Substitutions in a minibinder against a PD-(D/E)XK nuclease domain-containing protein

The target is a PD-(D/E)XK nuclease domain-containing protein from Gammaproteobacteria.

Target sequence: MNGNEYADWVANYIKHNFGQRGLKIYREVSIGKSIIGKNRRVDVLVIDESQNLAVAIECKYQSTSGTVDEKIPYTLADTKAMQMDAYIAYGGGGFSKGVIHMLEASELACHAEPSENDILLYSQTRDTQELDQILAMRFGWWDVFTEGKLPL

Starting binder sequence: SNPVPDMPNPTEESVRENREKLKQMEEEMKQKVKALLEQIRNSKDITDEDERQSKLRKVKKKWKWAQLLFKLMRQELKDLMAEVKAQ

Computed backbone of the complex, before any changes:
Amino acid sequence: MNGNEYADWVANYIKHNFGQRGLKIYREVSIGKSIIGKNRRVDVLVIDESQNLAVAIECKYQSTSGTVDEKIPYTLADTKAMQMDAYIAYGGGGFSKGVIHMLEASELACHAEPSENDILLYSQTRDTQELDQILAMRFGWWDVFTEGKLPL
Amino acid sequence: SNPVPDMPNPTEESVRENREKLKQMEEEMKQKVKALLEQIRNSKDITDEDERQSKLRKVKKKWKWAQLLFKLMRQELKDLMAEVKAQ
Repeated sequence: MNGNEYADWVANYIKHNFGQRGLKIYREVSIGKSIIGKNRRVDVLVIDESQNLAVAIECKYQSTSGTVDEKIPYTLADTKAMQMDAYIAYGGGGFSKGVIHMLEASELACHAEPSENDILLYSQTRDTQELDQILAMRFGWWDVFTEGKLPL
Repeated sequence: SNPVPDMPNPTEESVRENREKLKQMEEEMKQKVKALLEQIRNSKDITDEDERQSKLRKVKKKWKWAQLLFKLMRQELKDLMAEVKAQ
């Protein structure tokens, strides 16, 4: 799985599990300027038109050691500076310990890992719970946050 | 032909329903917070320090999300009750 495939998985995961709530989900959306003044494009944009709410999700995936690791501190700072509800979804086992500590400690980052056995089933698991919780928090889905617990 | 029931106006009934929903939501949030506190307590039994710190970071994050959600839901219910009261 590469970075584009992960972002596609995140978008389809949200559509599959939460699309019935009237969400519109877009890939690769331009949303203004980054903290260094470059045009910013988000990997996944989730819109609930009935509530006039939007959530932007940057997707970072690294299955083995690589260059995505180096971008995480910048990505966290840029996400914090956005003037909209923005988060980082991350997966894979290739991030360094220091980067994993940053991601795990950040309230702007959520772990979401596809199941190897059912990537195209988009199953809700313990490893996608943080993504579910961020969406539930931002869209006000009380039932998902409190009663929709996934089995451990 | 059918008699019209003597019913409270929808505004009063809506206020009662939202008060009950608020009480239920507060109790459910208390149980979620209690579960997170239990995870913090149980982390002390983890002997691998890297694993323990990872667990604590994840629990602390979920705690922050629960606090934010609780704050947002209390504000949303306040706004709803104010809207119903203004009808």

All structures and outcomes here come from computation, not from measurement.

1. The substitution L69F changes a leucine in the binder's second helix that lies against target Met137, Trp142 and Phe145. Predicted binding is greatly improved over the starting design, and this variant becomes the baseline. Phe69 keeps those partners and also reaches target Gly140. The binder shifts, bringing its Leu22 onto target Trp142 in place of its Met29, and its Leu36 onto target Leu152. The larger, flat ring probably fills this nonpolar patch more completely.

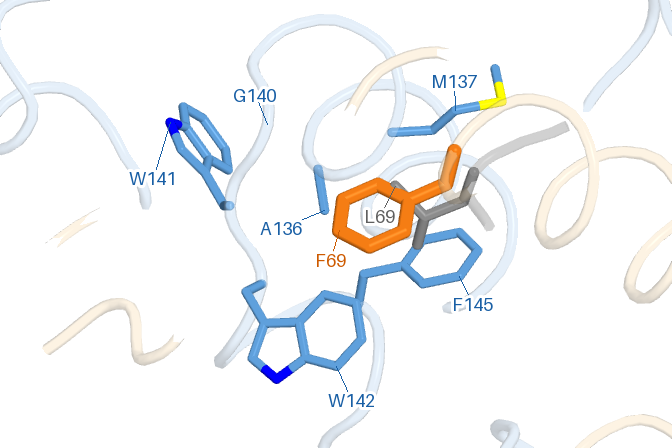
L69F beside target Met137, Gly140, Trp142 and Phe145, with the old side chain gray, the new one orange and target residues blue. The close-ups each come from a single predicted structure, whose polar contacts are dashed; a bond that most other predictions lack is treated as absent in the text.

2. M73L, one turn further along the helix, replaces a methionine that only grazes target Gly140 and Trp142. The variant underperforms the baseline in silico. Leu73 rests against target Trp142, but binder Leu22 loses its contact with that residue, so the exchange may cost more than it brings.

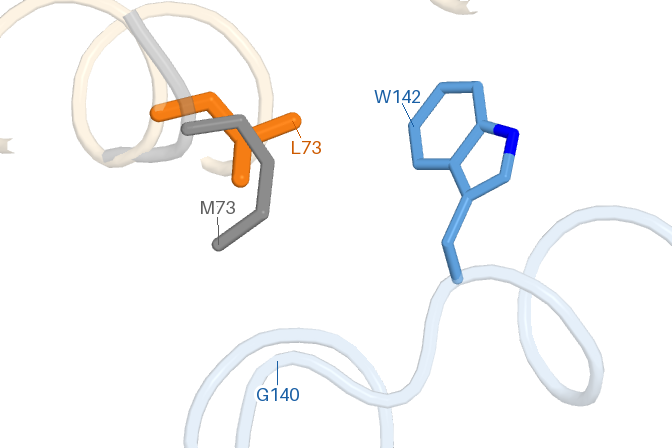
M73L with target Gly140 and Trp142.

3. S54T, R57V, V59I and F69D all fall in the second helix. Binder Ser54 hydrogen-bonds to target Glu104, Arg57 forms a salt bridge with the same glutamate, Val59 brushes target Leu152, and Phe69 occupies the nonpolar patch. Predicted binding is sharply reduced, and no reliable complex is modelled. A carboxylate among nonpolar side chains and the removal of a salt bridge are both plausible causes, which this variant cannot separate.

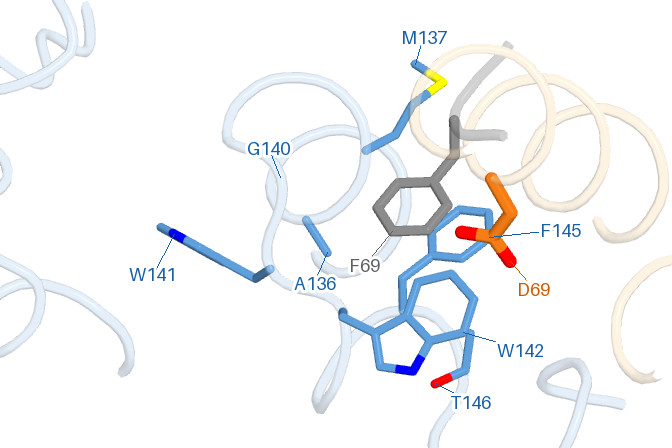
F69D overlaid on the baseline pose, near target Met137, Trp142 and Phe145.

4. This variant combines K62N, W65Y and F69L. Binder Lys62 contacts target Glu130, Gln133 and Pro151. Next to binder Phe69, Trp65 hydrogen-bonds to the backbone of target Glu107 and lies against a surface that includes Cys110, Ile134 and Met137. The result is far inferior by the score, with the binder's placement left uncertain. Since the starting design docks with Leu69, the changes at 62 or 65 probably add to the cost of giving up phenylalanine.

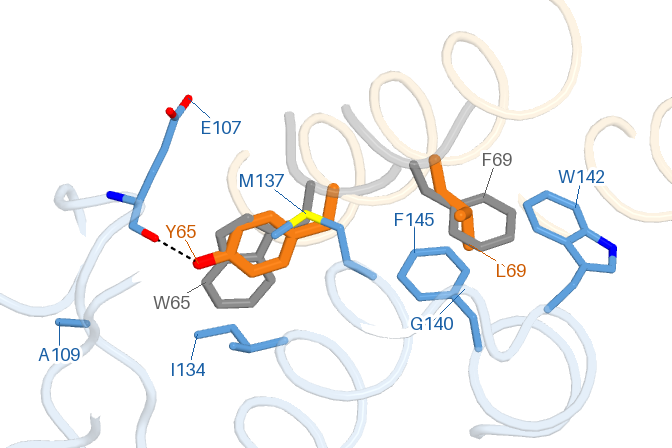
W65Y and F69L among target Glu107, Ile134, Met137, Trp142 and Phe145.

5. F69T puts threonine in place of the ring that touches target Met137, Gly140, Trp142 and Phe145. It underperforms in silico by a wide margin. Of those partners Thr69 retains only Phe145, and the binder moves, losing contacts at its Leu36, Lys61 and Ala66. A short, partly polar side chain appears unable to span the patch.

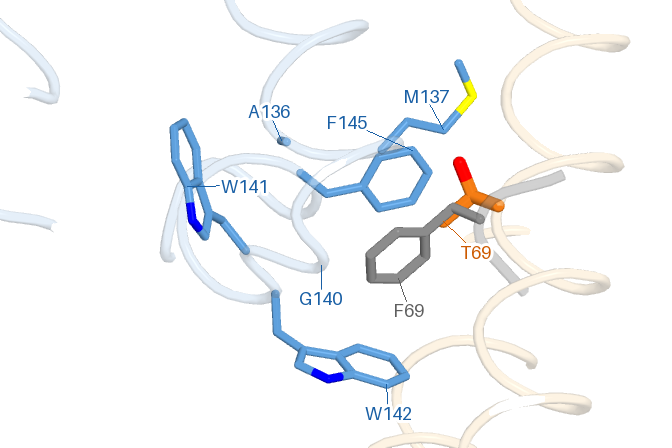
F69T with target Met137, Gly140, Trp142 and Phe145.

6. L72S, M73Q and E76Q alter the later turns of the second helix. Binder Leu72 lightly touches target Met137 and Arg138, Met73 skims target Gly140 and Trp142, and Glu76 has no consistent partner. The variant is superior by the score, and all three substitutions pass into the baseline. Gln73 both lies against target Trp142 and hydrogen-bonds to it, while Ser72 makes no lasting contact and Gln76 just reaches target Gln51. The new hydrogen bond is a reasonable explanation, although M73Q is not tested alone.

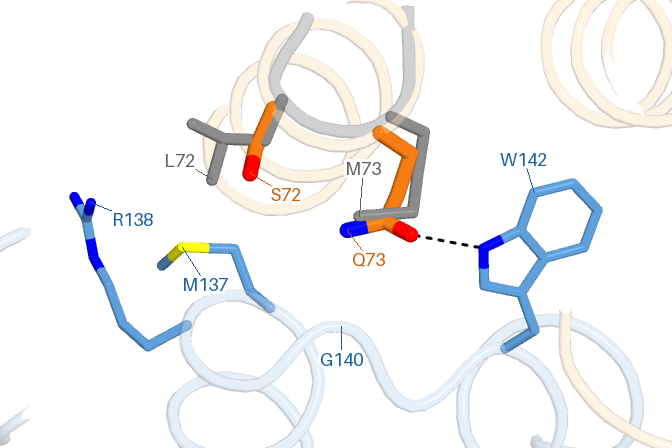
M73Q and L72S near target Met137, Arg138, Gly140 and Trp142.

7. V4M, K61R, K64G and L77H are made together. Binder Lys61 hydrogen-bonds to the backbone of target Leu103, Glu104, Ser106 and Ala109 and pairs with Glu130. Binder Lys64 leans on target Glu107, while Val4, in the binder's N-terminal loop, touches target Trp142, as binder Leu77 does faintly. Predicted binding is greatly reduced. Arg61 keeps the salt bridge and most of the backbone bonds, exchanging the one to target Glu104 for a bond to target Tyr90. Met4 and His77 have no stable partners, Gly64 hardly meets the target, and several first-helix contacts disappear. The loss may therefore be spread over several sites.

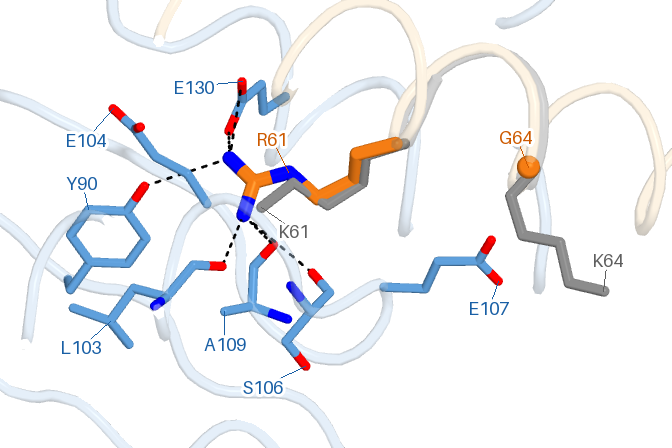
K61R and K64G with target Tyr90, Leu103, Glu104, Glu107 and Glu130.

8. R57F, K58E, K61Q and K62R change a basic stretch of the second helix. Binder Arg57 and Lys58 form salt bridges to target Glu104, Lys61 forms one to target Glu130, and Lys62 rests on target Glu130, Gln133 and Pro151. The variant is far inferior by the score and yields no dependable binding mode. Removing three positive charges and adding a negative one opposite these glutamates probably spoils the electrostatic match.

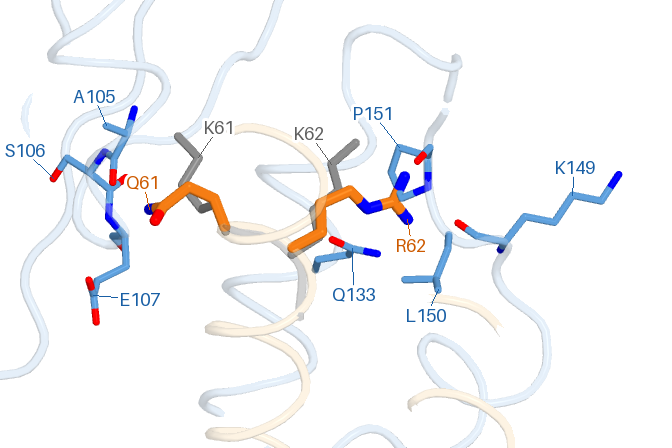
K62R and K61Q superimposed on the baseline pose, with target Ser106, Glu107, Gln133 and Pro151.

9. F69I replaces a ring that, in the present baseline, contacts target Met137, Gly140, Trp141, Trp142 and Phe145. Predicted binding is reduced. Ile69 holds all of these except Trp141, but the pose changes, and binder Val4, Lys21 and Leu22 leave target Trp142 as binder Glu28 moves onto it. Hydrophobicity alone seems insufficient here, and the shape of the side chain may govern how the first helix is seated.

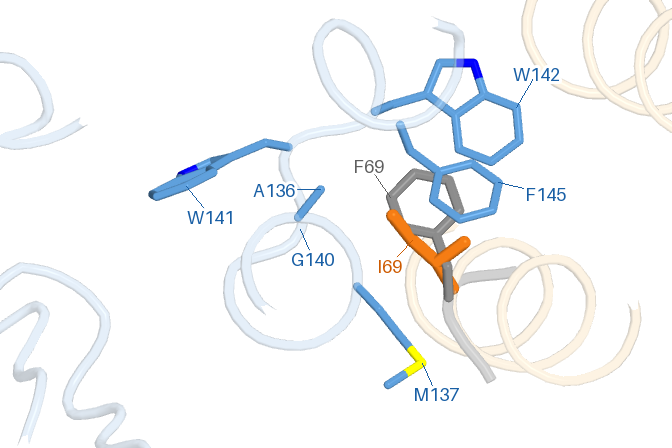
F69I beside target Met137, Trp141, Trp142 and Phe145.

10. L22I, M25V and Q73V introduce beta-branched side chains at three binder positions that touch target Trp142. Met25 also reaches target Thr146, and Gln73 supplies a hydrogen bond. In silico, the variant underperforms badly. Val25 and Val73 still meet the tryptophan in a shifted pose, but Ile22 disengages, and both the hydrogen bond and the Thr146 contact are gone. Surrounding this ring likely requires side chains with more reach.

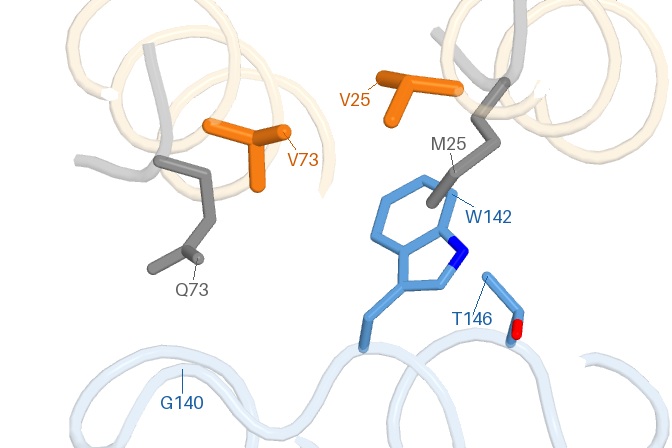
M25V and Q73V with target Gly140, Trp142 and Thr146.

11. K32V changes a first-helix lysine that has no persistent contact with the target in the baseline. The variant proves inferior by the score. Val32 scarcely touches target Thr146, and the binder repositions, taking its Val4, Lys21 and Leu22 off target Trp142. Contacts at position 32 do not explain the result, though valine's low helix propensity could act indirectly.

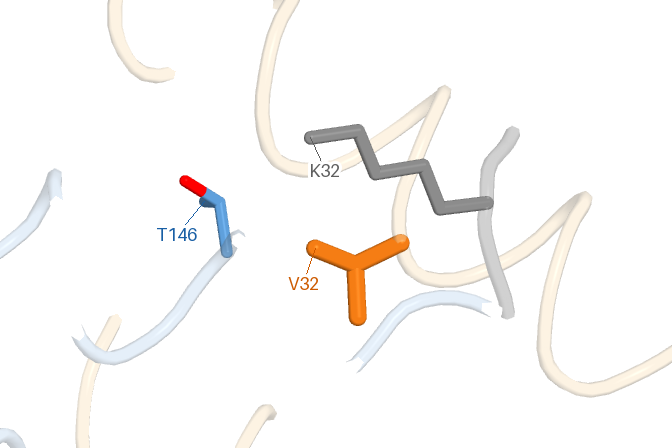
K32V near target Thr146, with the earlier binder laid onto the variant's pose.

12. N18Y enlarges a first-helix asparagine that sits at the very edge of target Trp142. Predicted binding is essentially unchanged, and the baseline keeps Asn18. Tyr18 does lie against the tryptophan, which illustrates that an added contact need not bring a computed gain.

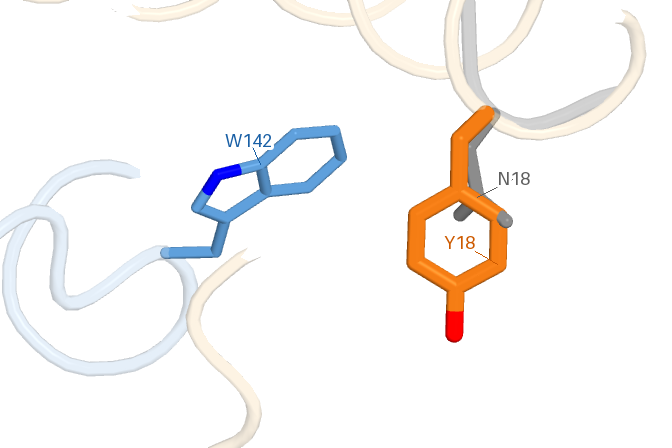
N18Y next to target Trp142.

13. N18V, D50Q, W65N and F69W span both helices. Binder Asn18 grazes target Trp142, Asp50 forms a salt bridge with target Lys97, and Trp65 and Phe69 both contact target Met137 and its surroundings. Predicted binding is severely reduced, with no trustworthy placement of the binder. Asparagine probably cannot cover the surface that Trp65 occupies, but the missing charge at 50 and the bulkier ring at 69 may also contribute.

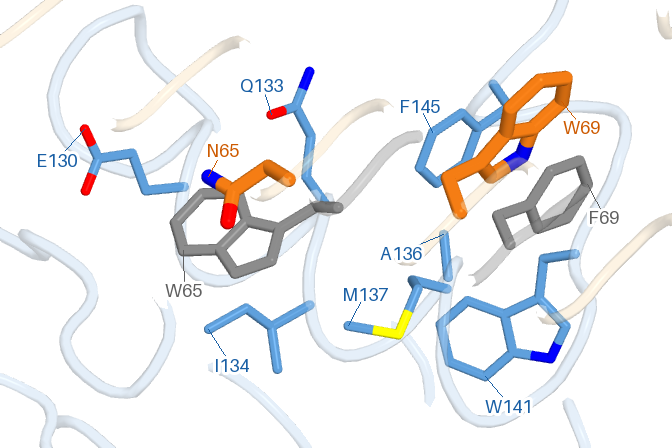
W65N and F69W overlaid on the baseline pose, among target Glu130, Ile134, Met137 and Phe145.

14. M29F, L36V and K61H form the next variant. In the first helix, Met29 touches target Phe145 and Leu150, and Leu36 touches target Leu152, while in the second, Lys61 bonds to the target backbone. By the score the variant is much inferior, and its docking is unresolved. Histidine is shorter than lysine and mostly neutral, so it is unlikely to reproduce those bonds, although the first-helix changes could share the responsibility.

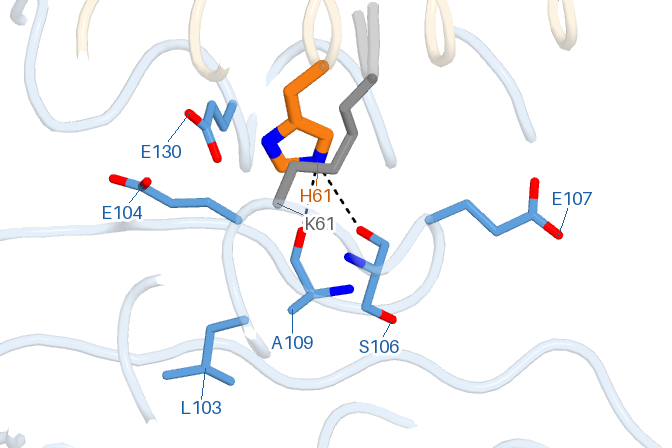
K61H with target Leu103, Glu104, Ser106, Ala109 and Glu130.

15. N18L, K62R, A66G and L68Q are introduced at once. Binder Asn18 is marginally in contact with target Trp142, Lys62 meets target Glu130, Gln133 and Pro151, Ala66 meets target Phe145, and Leu68 meets target Met137. The variant outperforms the baseline in silico and replaces it. Leu18 settles against target Trp142, and Arg62 lies along target Gln133, Leu150 and Pro151, hydrogen-bonding to the backbone of Lys149. Binder Gln68 keeps the methionine contact and adds hydrogen bonds to target Glu107 and Arg138, whereas Gly66 makes little contact. Binder Asn2 and Pro5 also engage target Gln51. The added polar bonds may account for the gain, but no single substitution can be credited.

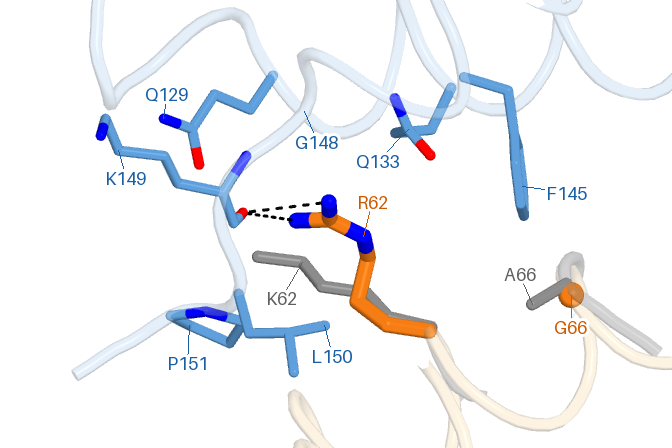
K62R and A66G near target Gln133, Phe145, Lys149, Leu150 and Pro151.

16. M25L, D50S and Q73T affect two separate regions. Binder Met25 contacts target Trp142 and Thr146, Gln73 hydrogen-bonds to that tryptophan, and Asp50 pairs with target Lys97. Predicted binding is strongly reduced, and no well-defined complex emerges. Serine cannot form the salt bridge and threonine may be too short for the hydrogen bond, so both regions could be weakened together.

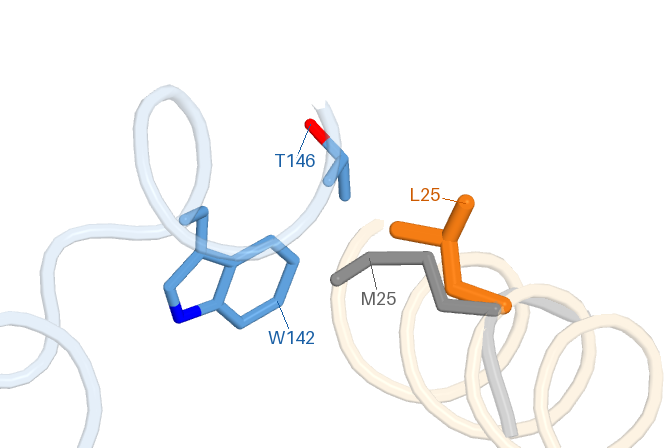
M25L placed on the baseline pose, beside target Trp142 and Thr146.

17. L18I, S54Y and W65R replace the binder's leucine on target Trp142, its serine bonded to target Glu104, and its tryptophan over target Cys110, Ile134 and Met137. The variant underperforms heavily in silico and cannot be positioned with confidence. Arginine brings a charge to a partly nonpolar surface, and tyrosine may be too large for the serine's place. Either could explain the result.

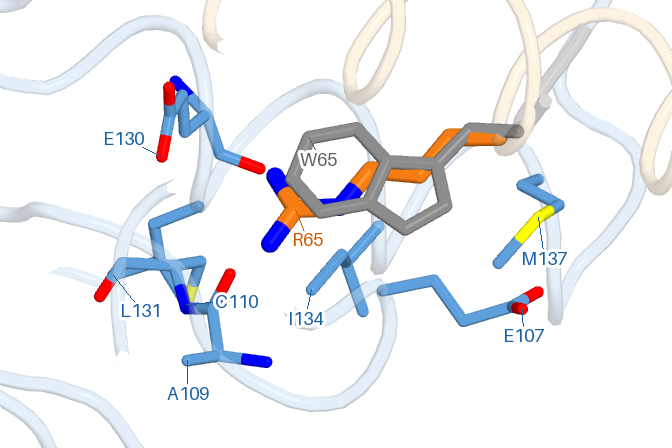
W65R superimposed on the baseline pose, with target Glu107, Cys110, Ile134 and Met137.

18. L36K, R62F, F69Y and Q73M are combined. Binder Leu36 touches target Leu150, Arg62 bonds to the backbone of target Lys149, and Phe69 and Gln73 both engage target Trp142. The variant is inferior by the score. Lys36 and Phe62 still lie along the target's C-terminal segment, but the hydrogen bonds from positions 62 and 73 are lost, and Tyr69 trades target Trp142 for Thr146. Packing alone apparently does not make up for these losses.

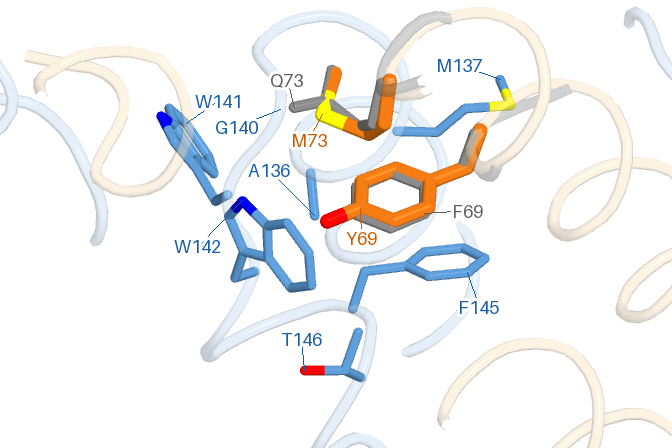
F69Y and Q73M with target Met137, Gly140, Trp142, Phe145 and Thr146.

The best design of the series is variant 15, which is far superior to the start by the score and has a confidently predicted interface. It carries N18L, K62R, A66G, L68Q, L69F, L72S, M73Q and E76Q.

Final binder sequence: SNPVPDMPNPTEESVRELREKLKQMEEEMKQKVKALLEQIRNSKDITDEDERQSKLRKVKKRWKWGQQFFKSQRQQLKDLMAEVKAQ

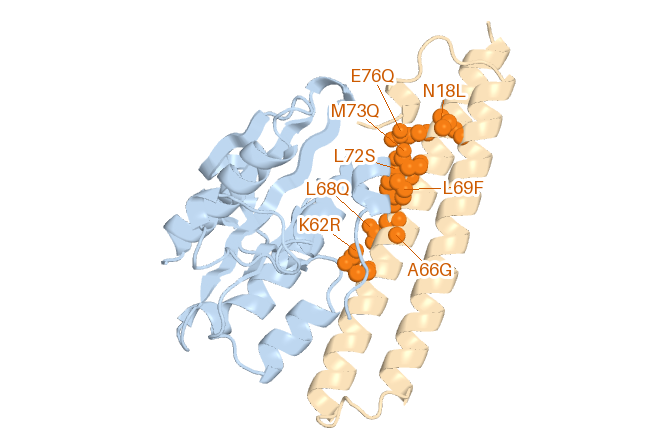
The whole final complex, with the target pale blue, the binder pale orange and the side chains that differ from the start as orange spheres.

The predictions favor a binder whose second helix presents two aromatic side chains around target Met137. The clearest preference is for phenylalanine at binder position 69, against target Met137, Gly140, Trp142 and Phe145, where it outperforms leucine, isoleucine and threonine in single-substitution comparisons. At position 65, tryptophan combines broad packing with a backbone hydrogen bond. Every variant that replaces it fares far worse, though always with other changes present.

Beside this core, the models favor complementary charges: binder Lys61 directed at the target backbone between Leu103 and Ala109, Arg57 opposite target Glu104, and Asp50 opposite target Lys97. They also favor surrounding target Trp142 with binder Leu22, Met25 and a hydrogen-bonding Gln73, and placing long polar side chains that can both pack and bond at positions 62 and 68. Most of these preferences are inferred from grouped substitutions and are less certain. The changes to avoid, by these predictions, are small or charged residues at the two aromatic positions, loss of positive charge opposite the target's glutamates, shorter beta-branched residues around target Trp142, and valine at binder position 32.